User: A loop phenylalanine, lying near a tyrosine and a run of helical glutamates, marks this site on bovine interleukin-2.

Target: APTSSSTGNTMKEVKSLLLDLQLLLEKVKNPENLKLSRMHTFDFYVPKVNATELKHLKCLLEELKLLEEVLNLAPSKNLNPREIKDSMDNIKRIVLELQGSETRFTCEYDDATVNAVEFLNKWITFCQSIYSTMT

Starting nanobody: ELQLVESGGGLVQAGGSLTVSCAASGFTFSTAMMHWSRQAPGKERELVATIKSDGRTHYADTVKGRFTISRDNAKNTLYLQMNSLKPEDTAMYYCARLDTEPGYYTYWGQGTQVTVSG

This is the structural model for those sequences.
Amino acid sequence: APTSSSTGNTMKEVKSLLLDLQLLLEKVKNPENLKLSRMHTFDFYVPKVNATELKHLKCLLEELKLLEEVLNLAPSKNLNPREIKDSMDNIKRIVLELQGSETRFTCEYDDATVNAVEFLNKWITFCQSIYSTMT
Amino acid sequence: ELQLVESGGGLVQAGGSLTVSCAASGFTFSTAMMHWSRQAPGKERELVATIKSDGRTHYADTVKGRFTISRDNAKNTLYLQMNSLKPEDTAMYYCARLDTEPGYYTYWGQGTQVTVSG
């Protein structure tokens, strides 16, 4: 029977997710990639989180898909569509693996929206908080 | 088989209104995140509006207050109501499904042409 502990694996996947989000943030913050008309076009919802729990990570996926589409439709010199897709696919894989059996959770979002940089920073902070609780 | 068929495009005077539709089949429409994109001649395709399965919407700044995205899950149909149309809105309009599963690509329909004169 598959009864092995996954605590160490979970820490690795949260760390990997954090690093992927940080890498994506650096790509988004590049001034050439922020072309004013394209990055000002869409704002992103940020989920309301009342606890630092893995189940909230599923709320990232729908807004991340929007970010991916925004980036793919308006590529720049420093934002290769293949690199974007590879990064997004890895983030999606990790979130789905960390989601676990608690899939009935319904995401709630703040009414206020934020730009892409703030969106990524809020999720990075969330992942840092999760990681710190696993020590 | 996944299919997205856009319709309802046409020629309209500036300041007028038009609704385009997208008939969807081959997937569970009610749980899908959907969007409209457009491409004008000589320009890059741009995202116009999205609608999530929970009904939350996003709009490009260029269409906020003028366009409304909506869905009818009973008819598996996505809509874009366009009001106060401008010549700059002239484009081919595309329906798309966004998927969160790794390795899956966004599927695009053939598009419907909207031409705004005047």

How do they meet?

Reply: All structures and binding changes here are computed predictions, unconfirmed by experiment. Numbering runs sequentially along each chain, without an antibody scheme. The binder's CDR2 covers the target's Phe42, Tyr45, Glu62 and Glu63, while CDR1 and CDR3 reach Glu69. Mutations are always in the binder, and the residues they touch are the target's.

User: In CDR2, Lys52 forms salt bridges with target Glu62 and Glu63. What does Lys52Arg do?

Reply: It is predicted to be neutral, so the baseline stays. The pose shifts, but arginine keeps both bridges, suggesting that either cation serves here.

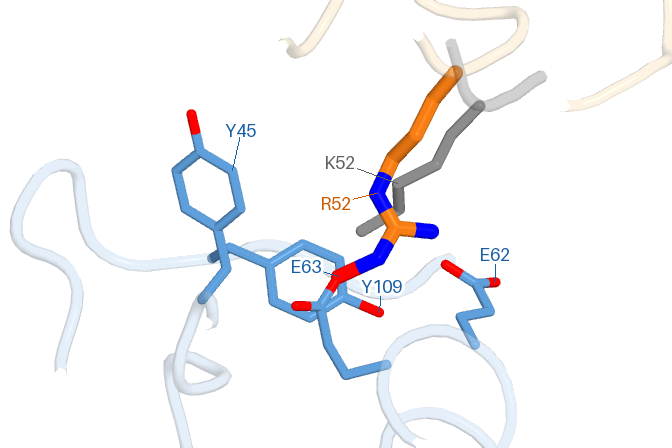
Lys52Arg near target Glu62 and Glu63, with the old side chain gray, the new one orange and target residues blue. Each close-up shows one of several predicted models, with close polar atoms joined by dashes; the text goes by what most predictions agree on, which may be fewer bonds.

User: And Thr106Arg in CDR3, where threonine hydrogen-bonds to Glu69?

Reply: It ranks about level and is dropped. Arginine pairs with Glu68 and Glu69, but repulsion from nearby Lys65 may cancel the gain.

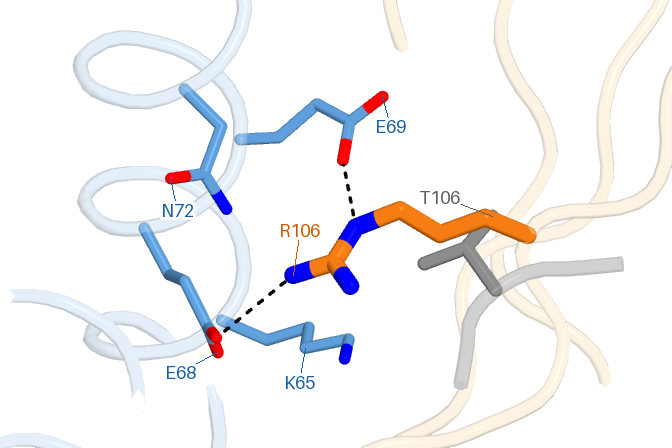
Thr106Arg beside target Lys65, Glu68 and Glu69.

User: Arg56 in CDR2 rests against Tyr45 and Tyr109. What about Arg56Trp?

Reply: This is predicted to bind more tightly and becomes the baseline. Tryptophan touches the same tyrosines, and its broad ring probably packs well against them. Binder Lys52 also gains a hydrogen bond to Tyr109.

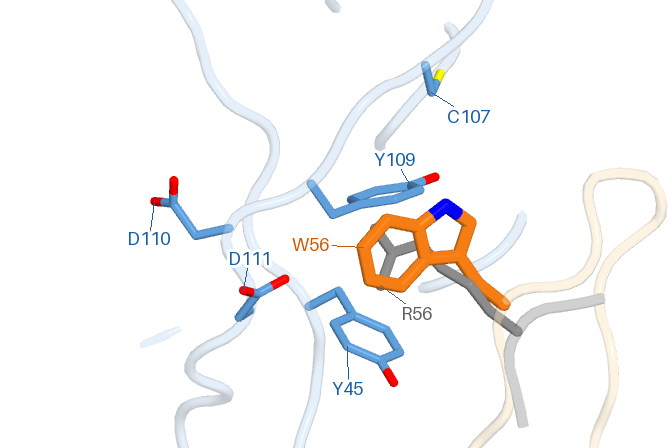
Arg56Trp with target Tyr45 and Tyr109.

User: With Trp56 in place, Thr106 still bonds to Glu69. How does Thr106Arg fare now?

Reply: Again the calculation is indifferent, and threonine stays. The same two salt bridges form, with the same like charge close by.

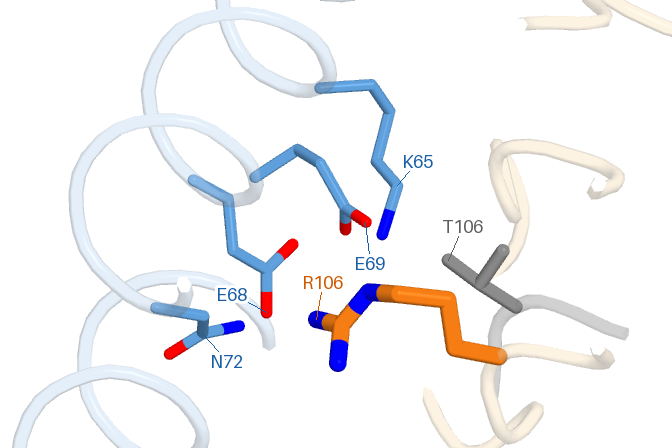
Thr106Arg among target Lys65, Glu68, Glu69 and Asn72.

User: Leu98 in CDR3 lies against Lys65 and Glu69. What happens with Leu98Asn?

Reply: It ranks far lower and is discarded. No reliable pose emerges, so new contacts cannot be read. Leucine plausibly covers the carbon stems of those charged side chains, a job that polar asparagine would do poorly.

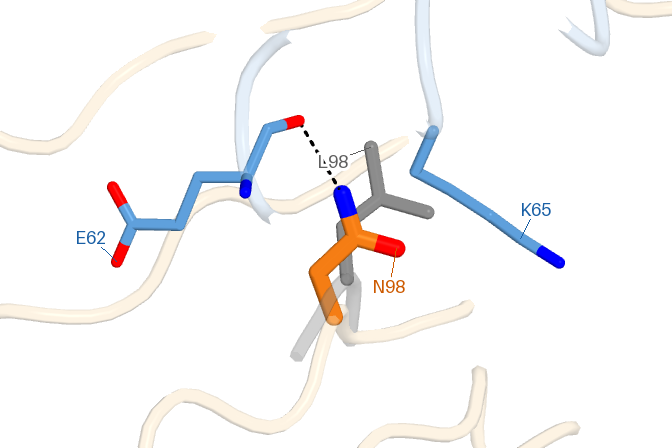
Leu98Asn near target Glu62 and Lys65, with the old binder overlaid on the new pose.

User: Met33 in CDR1 touches Glu62, and the backbone of Tyr104 in CDR3 bonds to Lys85. What of Met33Arg + Tyr104Glu?

Reply: The pair is strongly disfavored by the calculation and is not kept. Although the new charges look complementary to those partners, the binder cannot be placed with confidence, and neither mutation can be blamed alone.

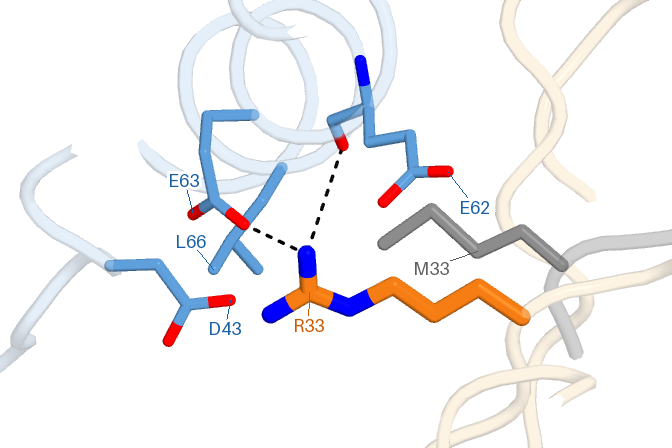
Met33Arg with target Asp43, Glu62, Glu63 and Leu66.

User: Lys52 now bridges Glu62 and Glu63 and bonds to Tyr109. What does Lys52Arg do alongside Trp56?

Reply: It outperforms the baseline in silico and is carried forward. Arginine keeps the Glu63 bridge and the Tyr109 bond, touches Glu62 without bridging it, and adds packing against Tyr109. Its flat guanidinium group may fit better beside tryptophan, which would explain why the same mutation is neutral in the starting design.

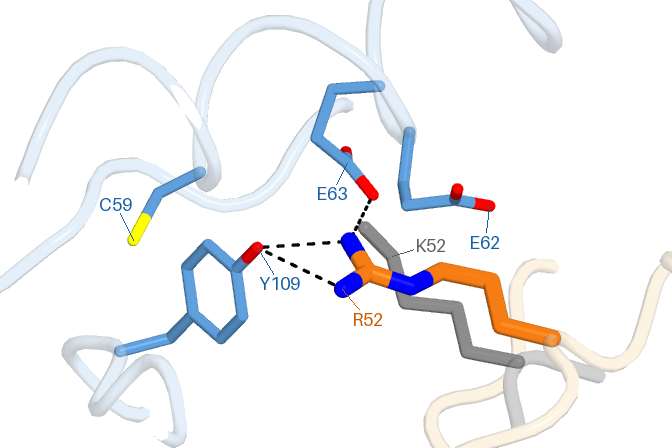
Lys52Arg beside target Glu62, Glu63 and Tyr109.

User: Tyr104 only grazes Lys85, and Thr106 bonds to Glu69. How does Tyr104Trp + Thr106Tyr compare?

Reply: Predicted binding is weaker, so the baseline holds. Neither ring finds a lasting contact, the pose moves, and binder Leu98 leaves Lys65. Losing threonine's hydrogen bond may contribute, though this step does not isolate it.

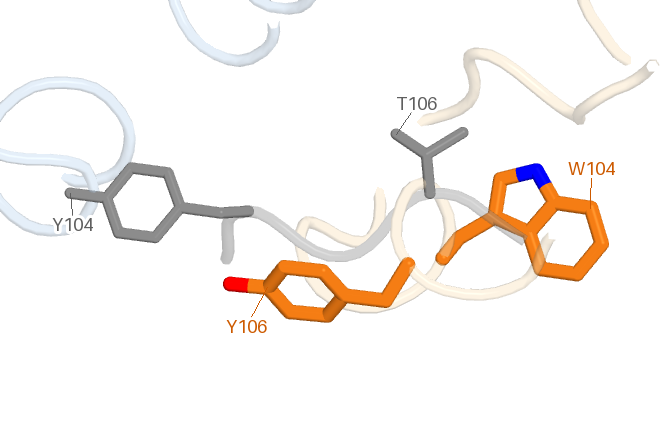
Tyr104Trp + Thr106Tyr, with the old binder overlaid on the new pose and no target residue close enough to draw.

User: Arg52 engages Glu62, Glu63 and Tyr109, while Trp56 lies on both tyrosines. What about Arg52Val + Trp56Arg?

Reply: This step ranks lower and is set aside. Valine touches only Glu62, while Arg56 keeps the tyrosine contacts and bridges both glutamates. A cation at 56 apparently cannot make up for losing both Arg52 and the tryptophan.

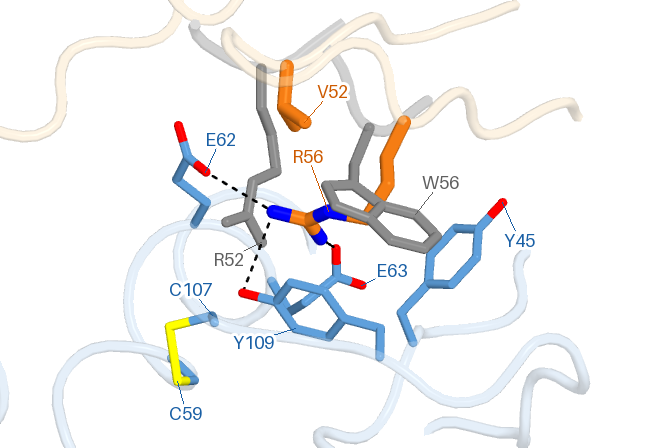
Arg52Val + Trp56Arg with target Tyr45, Glu62, Glu63 and Tyr109.

User: His58 in CDR2 sits among Phe42, Tyr45 and Leu66 and hydrogen-bonds to Glu63. And His58Arg?

Reply: It is predicted to be strongly deleterious, so histidine stays. Arginine bridges Glu63 and bonds to the Asp43 backbone, but binder Thr57 loses its backbone bond to Tyr45, and binder Ala60 leaves Phe42. The long cation may disturb the fit around it.

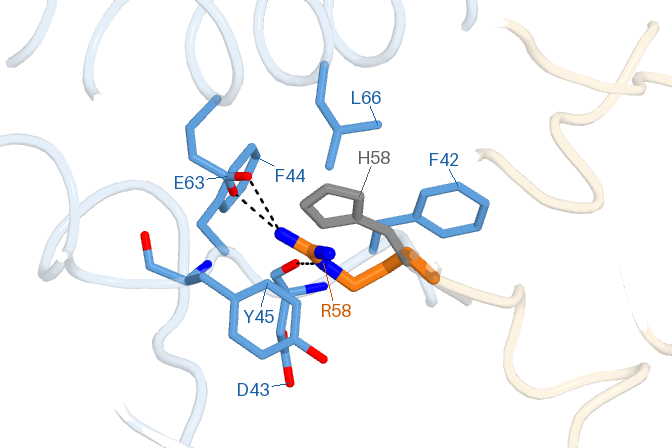
His58Arg among target Phe42, Asp43, Tyr45 and Glu63.

User: What about Trp56Arg + His58Ser, replacing the ring on the tyrosines and the ring between Phe42 and Glu63?

Reply: The calculation favors this pair, which becomes the baseline. Serine touches Phe42 and bonds to the Asp43 backbone. Arg56 bridges Glu62 and Glu63 while staying on the tyrosines. Elsewhere in the binder, Thr50 gains Phe42 and Leu66, and Arg52 moves from Tyr109 to Tyr45. A smaller residue at 58 may let its neighbors settle in, but the credit belongs to the pair.

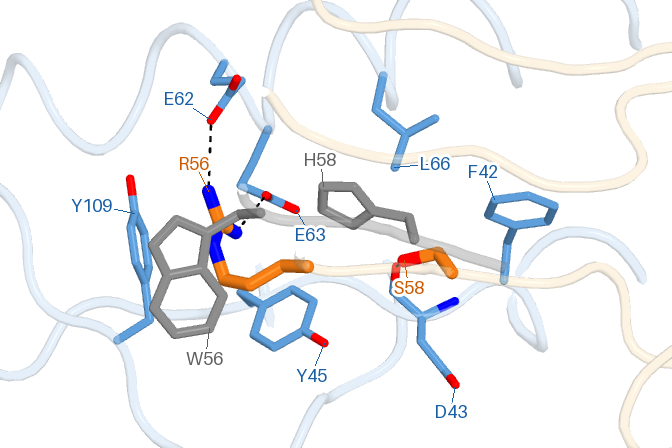
Trp56Arg + His58Ser with target Phe42, Asp43, Tyr45, Glu62 and Glu63.

User: Arg52 and Arg56 now both contact Tyr45, Glu62 and Glu63. What does Arg52Met + Arg56Tyr do?

Reply: It underperforms by a wide margin in silico and is rejected. There is no trustworthy pose, probably because the acidic patch loses both countercharges at once.

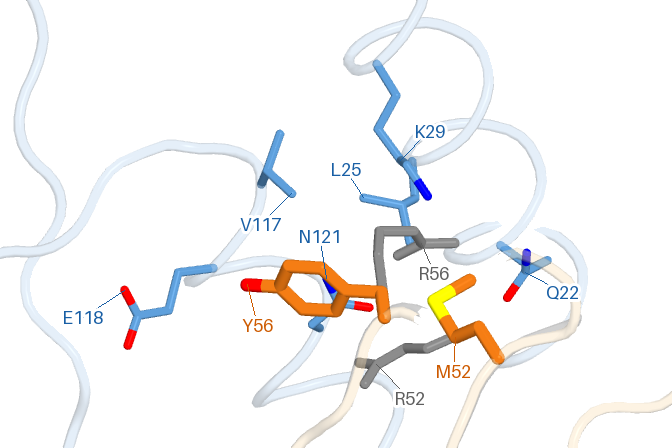
Arg52Met + Arg56Tyr near target Gln22, Leu25 and Glu118, with the old binder overlaid on the new pose.

User: Ser58 touches Phe42 and bonds to the Asp43 backbone. How about Ser58Asn?

Reply: The ranking hardly moves, and serine stays. Asparagine makes both of those contacts, so it seems an equivalent small polar residue.

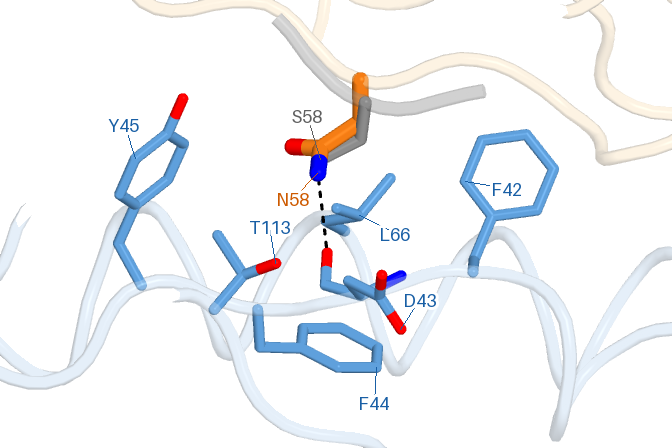
Ser58Asn beside target Phe42 and Asp43.

User: And Ser58Arg + Thr106Leu, changing that serine and the threonine bonded to Glu69?

Reply: That design is predicted to bind far more weakly and is dropped. Arg58 bridges Glu63 and meets Phe42, Tyr45 and Leu66, while Leu106 lies against Lys65 and Glu69. Binder Thr50 loses its packing, and binder positions 35 and 106 lose their bonds to Glu69. Crowding by arginine would fit His58Arg too, though leucine may share the blame.

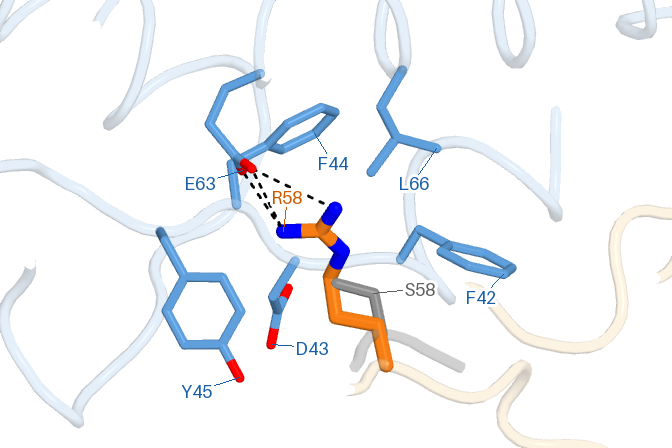
Ser58Arg among target Phe42, Tyr45, Glu63 and Leu66.

User: What does Ser58Glu do at that same spot by Phe42 and Asp43?

Reply: It is predicted to be neutral and is not adopted. Glutamate touches both residues, but loses the backbone bond and brings a like charge near Asp43. New packing by framework Leu47 against target Glu69 and Val70 may compensate.

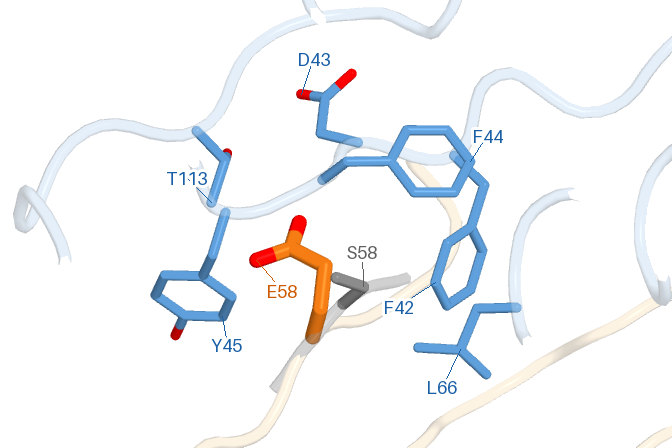
Ser58Glu next to target Phe42 and Asp43.

User: His35 in CDR1 touches Glu69 and hydrogen-bonds to it. What about His35Lys?

Reply: It ranks lower, so histidine remains. Lysine makes a salt bridge with Glu69, yet binder Thr50 and Ser58 both come off Phe42. The charge pair may cost more in neighboring packing than it earns.

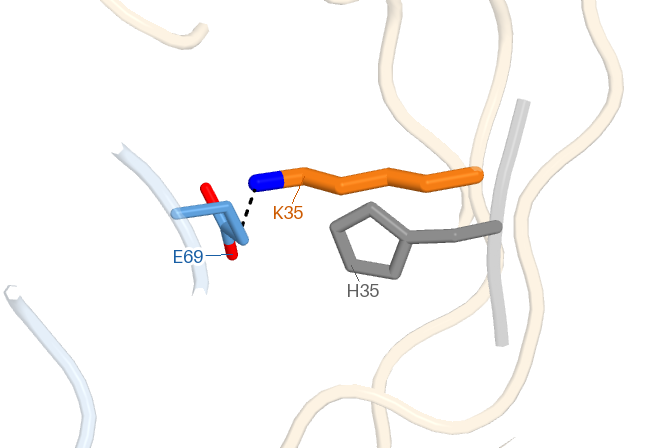
His35Lys facing target Glu69.

User: Arg52 bridges Glu63, touches Tyr45 and Glu62, and bonds to the Asp43 backbone. How does Arg52Lys fare?

Reply: The two rank about the same, and arginine stays. Lysine gives up the Asp43 and Tyr45 contacts but keeps the Glu63 bridge, suggesting that charge matters most in this setting.

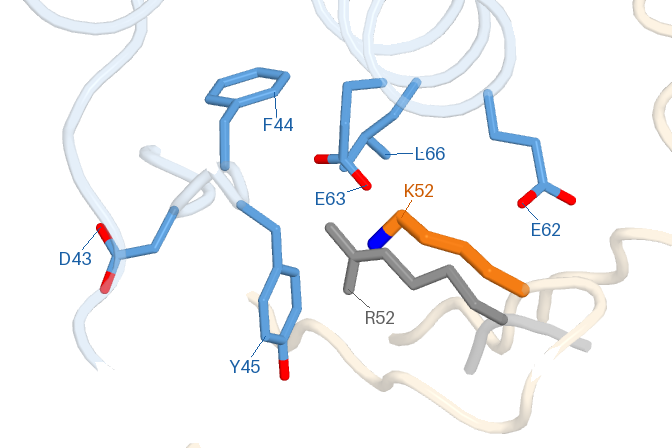
Arg52Lys with target Asp43, Tyr45, Glu62 and Glu63.

User: Which design is best overall?

Reply: The one carrying Lys52Arg + His58Ser, with position 56 back at its original arginine. It ranks far higher than the start, and its predicted interface is moderately confident.

Final sequence: ELQLVESGGGLVQAGGSLTVSCAASGFTFSTAMMHWSRQAPGKERELVATIRSDGRTSYADTVKGRFTISRDNAKNTLYLQMNSLKPEDTAMYYCARLDTEPGYYTYWGQGTQVTVSG

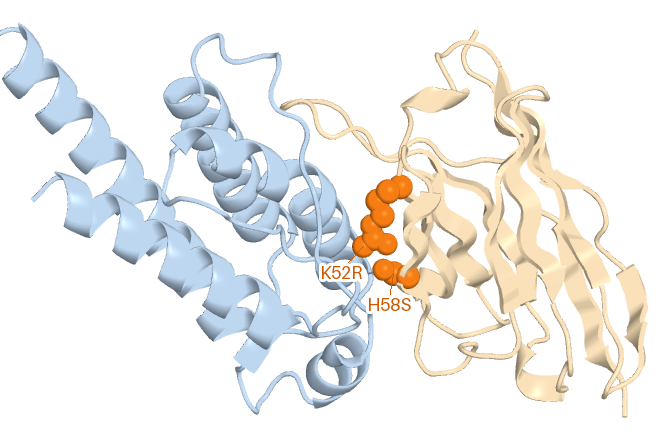
The final complex, with the target pale blue, the binder pale orange and side chains that differ from the start as orange spheres.

User: So what does this target want from a binder?

Reply: The predictions favor positive charge in CDR2 facing target Glu62 and Glu63. Binder position 52 suits arginine or lysine, with arginine ahead only alongside Trp56. Position 56 suits a broad side chain on target Tyr45 and Tyr109: tryptophan alongside His58, or arginine alongside Ser58. At 58, next to target Phe42, serine, asparagine and glutamate rank alike, while both designs with arginine rank far lower.

Around target Lys65 and Glu69, the calculation favors keeping hydrophobic Leu98 and the hydrogen-bonding His35 and Thr106, although arginine is tolerated at 106. It disfavors asparagine at 98, lysine at 35, larger aromatics at 104 and 106 together, the Met33Arg + Tyr104Glu pair, and removing the cations at both 52 and 56. An added salt bridge is no guarantee of tighter predicted binding, especially when packing around target Phe42 is lost.